# Side-chain substitutions in a nanobody designed against an aminopeptidase P family domain

The target is an aminopeptidase P family N-terminal domain-containing protein from Mesorhizobium sp., and the sequence used may cover just one domain. The site combines largely hydrophobic strands with neighboring loop and helix residues. All structures and binding outcomes described here are calculated, with none measured.

Target sequence: MATTSAAIPLTGLSFPKSEYERRLQNVFEAMERAKLDALVVSSHGRLQYLSGYNGRGAYFAPFPLILVPGQKPVMVVREYEMGAVRPDTWVEEIVPYT

Starting nanobody: QVQLQESGGGLVQAGGSLRLSCAASGNTSSIVWVGWYRQAPGKERELVASIILGVVIKYADSVKGRFTISRDNAKNTVYLQMNSLKPEDTAVYYCAAQLMDGDIVPLSGNRNNLYWGQGTQVTVSS

Here is the predicted structure of the unmutated complex.
Amino acid sequence: MATTSAAIPLTGLSFPKSEYERRLQNVFEAMERAKLDALVVSSHGRLQYLSGYNGRGAYFAPFPLILVPGQKPVMVVREYEMGAVRPDTWVEEIVPYT
Amino acid sequence: QVQLQESGGGLVQAGGSLRLSCAASGNTSSIVWVGWYRQAPGKERELVASIILGVVIKYADSVKGRFTISRDNAKNTVYLQMNSLKPEDTAVYYCAAQLMDGDIVPLSGNRNNLYWGQGTQVTVSS
């Protein structure tokens, strides 16, 4: 993906955005080989590995990351945590649980 | 661990509309994916619309622009609004759900762990 990140400050990332994009591309390639339509991940470690997010919110409630080939990743969080999550991830699409 | 009950099927003239409901009970907080399938006589069951966590939506090409899937979490109900119905939409419509089981949930059409409703007939007359 050639798109640069949104204007969110990247203060919490352990690696450049390009490393997270590389990791995501590897997941999409594995998904294509396995013929998956989508993948939902919610563990803190996998969330950090793919999105960079390392905040405590994900230990106390699931923050699922929805991965669909050919689409931007979507992170689902509790509404009151969206402000804390946005600056700590390169993921642009962050939506609340309904 | 979840039960699904479809409703809203019936007989309608071509060009008409129907709204199907899939009401969920049981362990509904674990539902990660809901899909609507249909099966016409003599045909294989096909996925027509799906929704992941109320957010990511996919449609079959044959229904894009005519069908809309949505979710009301307060009612634990997923809807399929079917507009501009055609005779070829005649089928038994089933809802199916997959629960989040563990930290990684792969989603494909070949899932063994889908919970199914019993189906609702939709008949579109010409």

Numbering is sequential along each chain and follows no antibody scheme. Initially, the binder's CDR3 forms backbone hydrogen bonds with target D37, A38, V40 and S42, while CDR2 packs against target P64, I66, V74 and V95. Each mutant is built on and compared with the running best, beginning with this design. All substitutions are in the binder.

## 1. V56M and V105M

The V56M, V105M mutant is a poorer predicted binder and is dropped. In CDR2, M56 extends beyond target I66 and V74 to V68 and Q71, while CDR3 M105 keeps the backbone bond to target V40. The salt bridge from binder K58 to target D37 disappears, as does binder I104's packing on target R46, possibly outweighing the added reach.

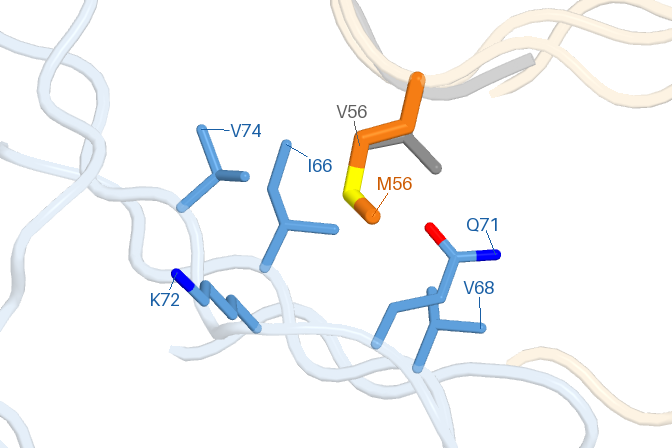
V56M is shown near target I66, V68, Q71 and V74, with the old side chain gray, the new one orange and the target blue. Here and below, any dashes link polar atoms that lie close in one sampled model; some don't hold up in repeat predictions, and the text doesn't count them.

## 2. M100V, P106F and G109K

With M100V, P106F and G109K in CDR3, predicted affinity is essentially unchanged, and the starting design stays. V100 loses a marginal contact, F106 adds target L39 to L36, and K109 packs on target K35 and D37, bonding to the K35 backbone. Lost polar links from binder K58 to target D37 and framework N73 to target T98 may offset these gains.

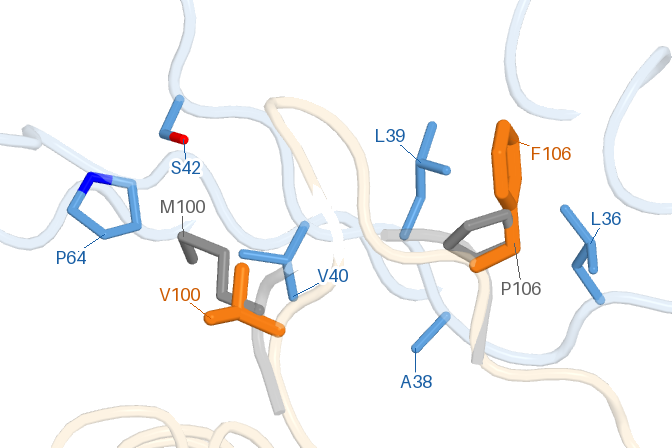
P106F and M100V are shown with target L36, L39, V40 and S42.

## 3. D103E and G109R

Combining D103E with G109R is expected to enhance affinity, and this mutant becomes the running best. Where glycine only grazed target D37, R109 forms salt bridges with target E32 and D37 and a backbone bond with K35. This charge pairing probably drives the gain, since CDR3 E103 keeps target S42 and S43 but loses the R46 salt bridge. Binder K58 also releases target D37.

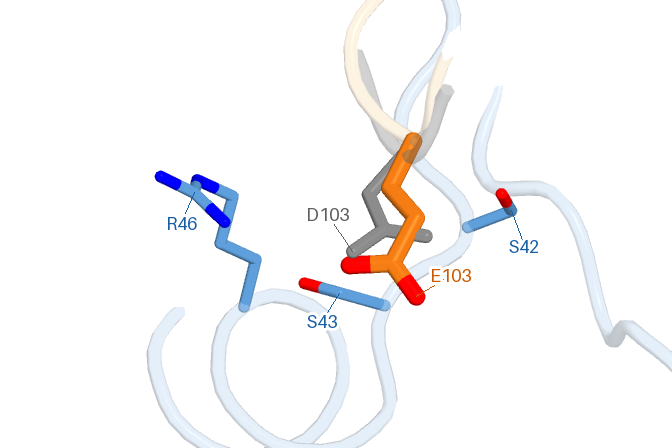
D103E is shown with target S42, S43 and R46.

## 4. G54E and S108D

Predicted affinity is lower with G54E and S108D, so neither is kept. CDR2 E54 gains a hydrogen bond to the target T98 backbone, but binder N73 loses its bond to T98, and binder V56 leaves target V74. CDR3 D108, like serine, makes little contact, though its charge may be unwelcome near target D37.

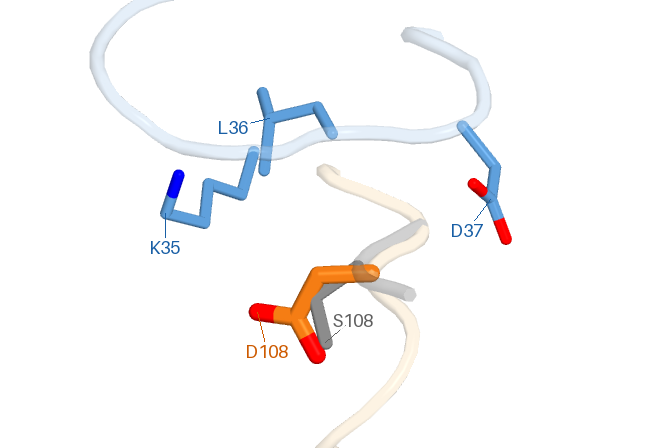
S108D is shown with target K35, L36 and D37.

## 5. I52K and M100Q

The I52K, M100Q mutant is far less likely to bind, by the model, and is discarded. It has no reliable pose from which to read contacts. CDR2 I52 previously packed on target I66, whereas M100 only brushed target V40, so a charge against hydrophobic surface is the likelier cause.

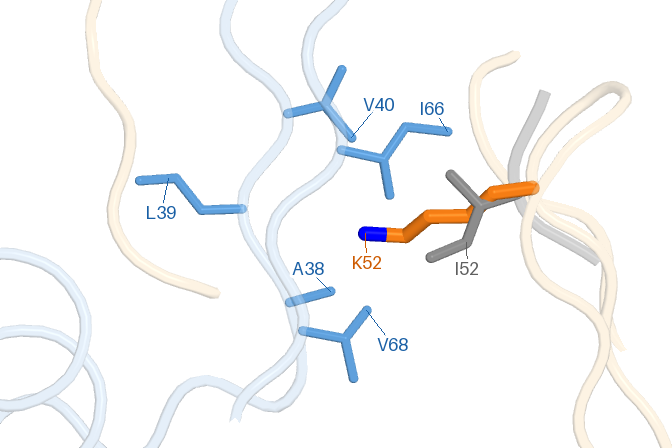
I52K, with the mutant laid onto the earlier pose, is shown near target V40, I66 and V68.

## 6. P106A and R109V

Together, P106A and R109V are computed to be unfavorable and are set aside. A106 still packs on target L36. V109 retains the backbone bond to target K35 but cannot form salt bridges with E32 and D37, which plausibly explains the decline.

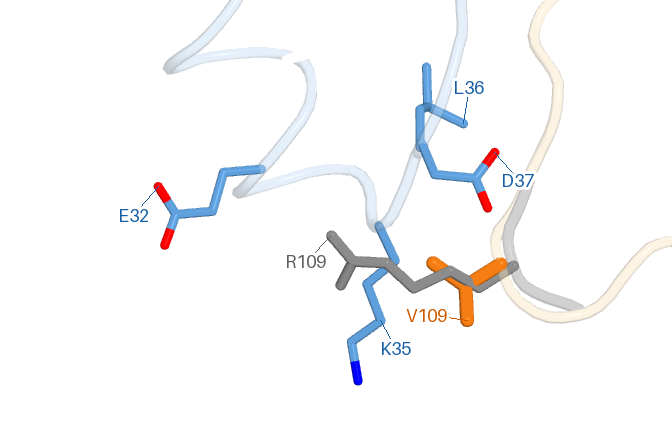
R109V is shown with target E32, K35, L36 and D37.

## 7. E103D, S108N and R109I

Introducing E103D, S108N and R109I is expected to reduce affinity, leaving the running best unchanged. D103 adds a hydrogen bond to target S42, and N108 stays peripheral. I109 contacts target D37 but gives up both salt bridges and the K35 contacts, again suggesting that arginine's charge matters.

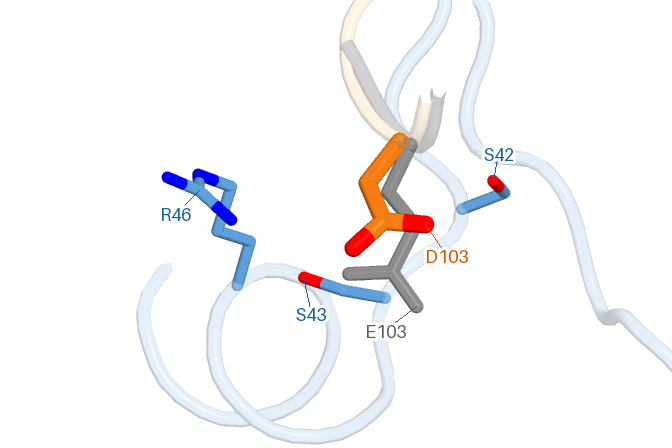
E103D is shown with target S42, S43 and R46.

## 8. V55F and R111K

V55F with R111K leaves predicted affinity about level and is not adopted. CDR2 F55 packs on target V76 as well as V95, with no evident benefit. CDR3 K111 preserves arginine's salt bridge with target D37, suggesting that either positive side chain serves.

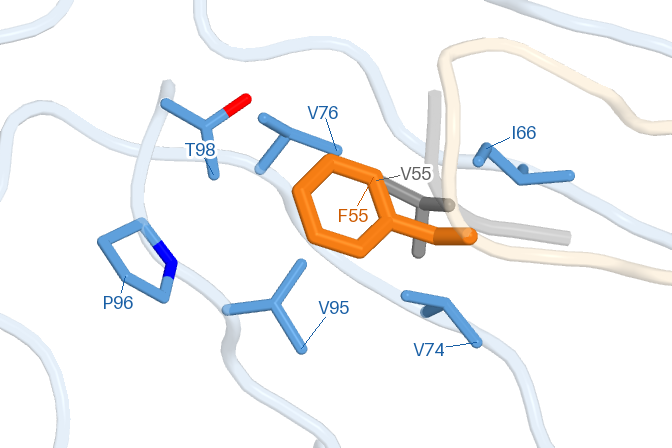
V55F is shown with target V76, V95 and P96.

## 9. G54S, V55I and L107K

The G54S, V55I, L107K mutant is a much poorer predicted binder and is dropped, with no dependable pose. Beforehand, G54 had no stable contact, V55 packed on target V95, and CDR3 L107 packed on target A38 within the backbone pairing. Lysine may disturb that pairing, but the three effects cannot be separated.

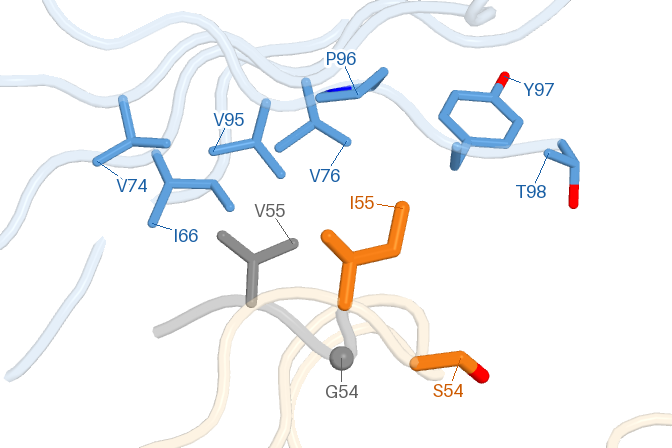
V55I and G54S are shown with target V76, V95 and T98.

## 10. V55Y and I104F

V55Y and I104F lower predicted affinity and are not retained. Y55 adds packing on target V76 and a hydrogen bond to the P96 backbone. CDR3 F104 meets target L39, V41 and R46, just as isoleucine did. These contacts do not explain the decline.

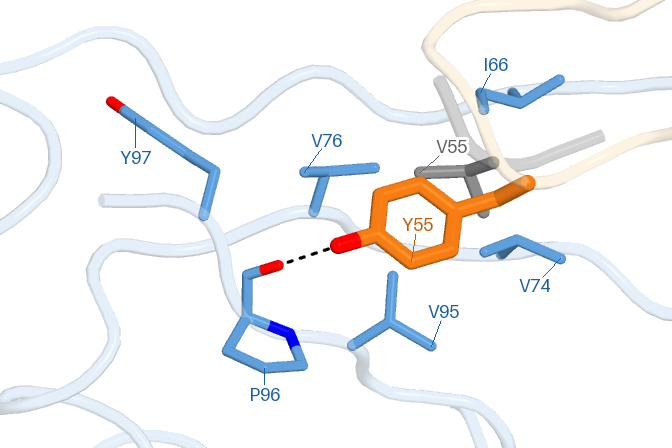
V55Y is shown with target V76, V95 and P96.

## 11. W33Y, V105W and P106A

The W33Y, V105W, P106A mutant is a better predicted binder and becomes the running best. CDR1 position 33 remains without stable target contact, and A106 still meets target L36. W105 keeps the backbone bond to target V40 and adds packing on A38 and V40, so covering this hydrophobic strand may help. Nearby contacts shift: binder L53 and M100 gain target V40, binder V32 loses it, and binder I104 leaves target R46.

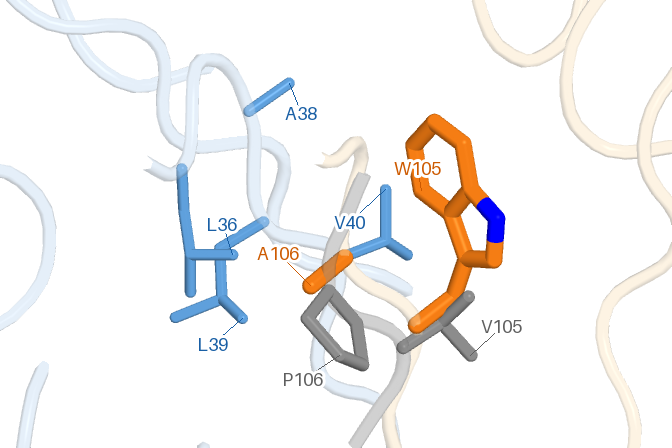
V105W and P106A are shown with target L36, A38, L39 and V40.

## 12. L53S and V55Y

L53S paired with V55Y is computed to be unfavorable and is discarded. Small, polar S53 in CDR2 keeps target I66 but loses V40 and P64, probably leaving hydrophobic surface uncovered. Y55 again adds target V76 and the P96 hydrogen bond, so its own role remains uncertain.

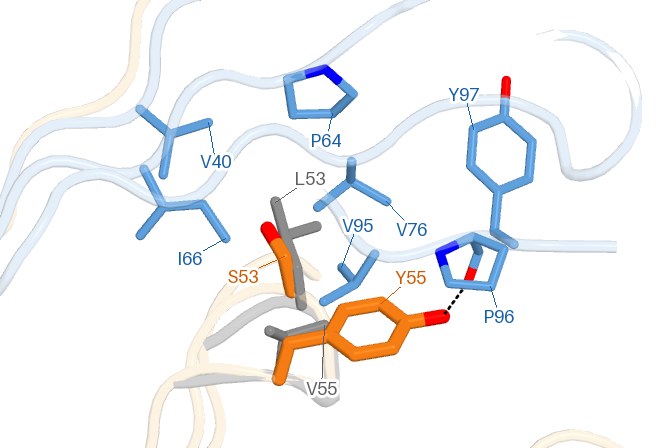
V55Y and L53S are shown with target V40, P64, I66, V76 and P96.

## 13. W105V and R111N

With W105V and R111N, the binder is less likely to bind, by the model, and the running best stands. V105 keeps its backbone bond but loses packing on target A38 and V40, while neutral N111 loses the salt bridge to target D37. Either loss could contribute.

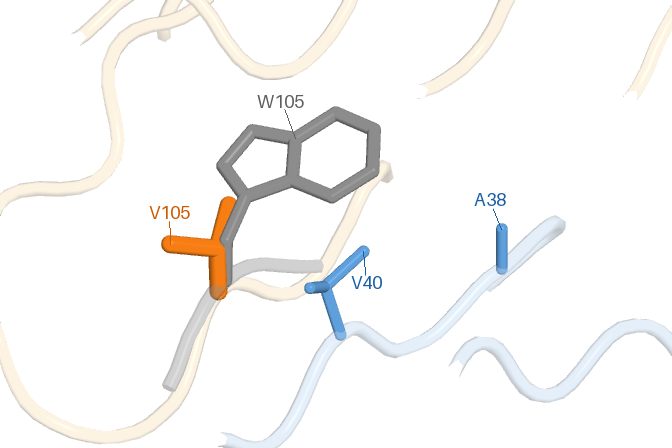
W105V is shown with target A38 and V40.

## 14. W105V and S108N

Predicted affinity is lower for W105V with S108N, which is also dropped. N108 remains marginal, while V105 again forfeits packing on target A38 and V40. Because binder R111 is intact here, the result points more directly to the value of tryptophan.

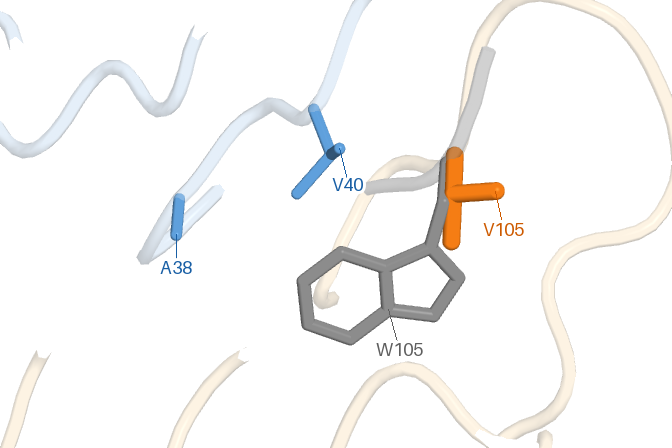
W105V is shown beside target A38 and V40.

## 15. V55K and I104P

V55K and I104P together raise predicted affinity, giving a new running best. K55 keeps target V95 and hydrogen-bonds to the P96 backbone, as tyrosine did, so that bond alone is an unlikely explanation. P104 retains target L39 and trades V41 for R46. Proline may reshape the loop, since binder E103 replaces its backbone pairing with target S42 by side-chain bonds to the S42 and S43 backbone.

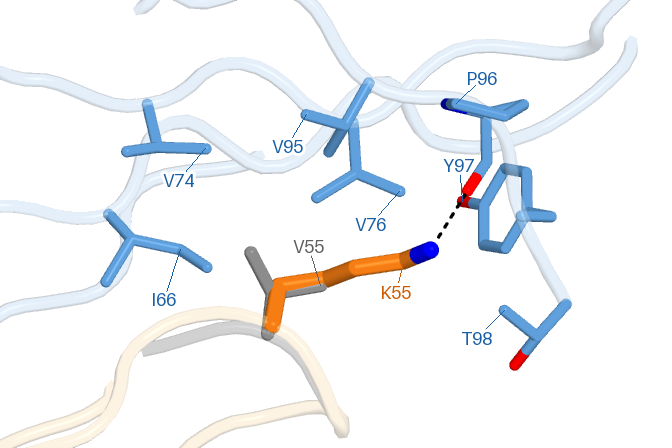
V55K is shown with target V76, V95 and P96.

## 16. P104I and R109Y

P104I with R109Y is expected to reduce affinity sharply and is not carried forward. Y109 contacts target D37 but loses both salt bridges and the K35 backbone bond. I104 trades target L39 for V41, and binder E103 returns to backbone pairing with target S42. Both substitutions may contribute.

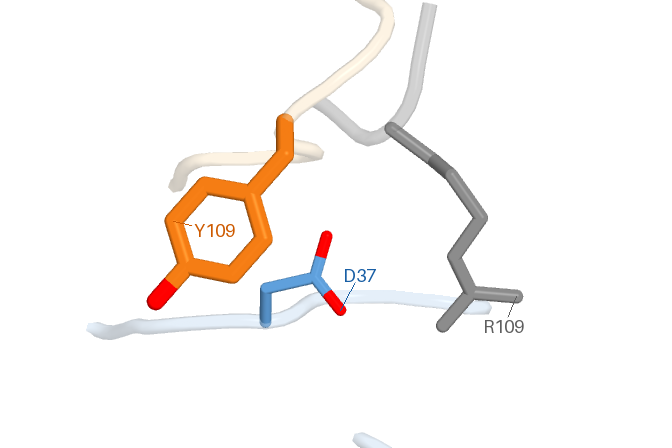
R109Y is shown with target D37, with the old binder laid onto the new pose.

## The best design and the target's preferences

Mutant 15 is the best overall, carrying W33Y, V55K, D103E, I104P, V105W, P106A and G109R. It is a far better predicted binder than the start, with a confidently modelled interface that includes a salt bridge from binder E103 to target R46.

Final nanobody: QVQLQESGGGLVQAGGSLRLSCAASGNTSSIVYVGWYRQAPGKERELVASIILGKVIKYADSVKGRFTISRDNAKNTVYLQMNSLKPEDTAVYYCAAQLMDGEPWALSRNRNNLYWGQGTQVTVSS

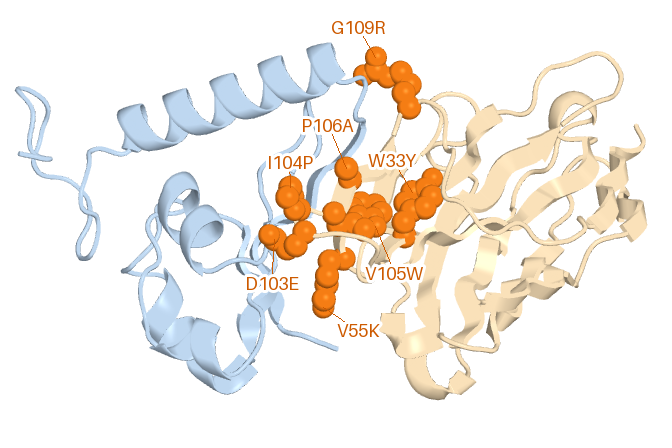
The final complex is shown with the target pale blue, the binder pale orange and side chains differing from the start as orange spheres.

The predictions favor a CDR3 paired with the target's D37–V40 strand through the backbone of binder positions 105 and 107, with tryptophan at 105 covering target V40 and leucine at 107 against target A38. They favor arginine at binder 109, bridging target E32 and D37, and probably a positive residue at 111. In CDR2, hydrophobic I52, L53 and V56 cover the patch around target I66. Binder K55 and P104 are favored as a pair, alongside E103 facing target S42, S43 and R46.

The predictions disfavor mutants with uncharged replacements for binder R109, valine in place of W105, or polar or charged residues at 52, 53 or 107, although each change was tested alongside others. Extra bulk at binder 55 or 56 adds contacts without a predicted gain in affinity.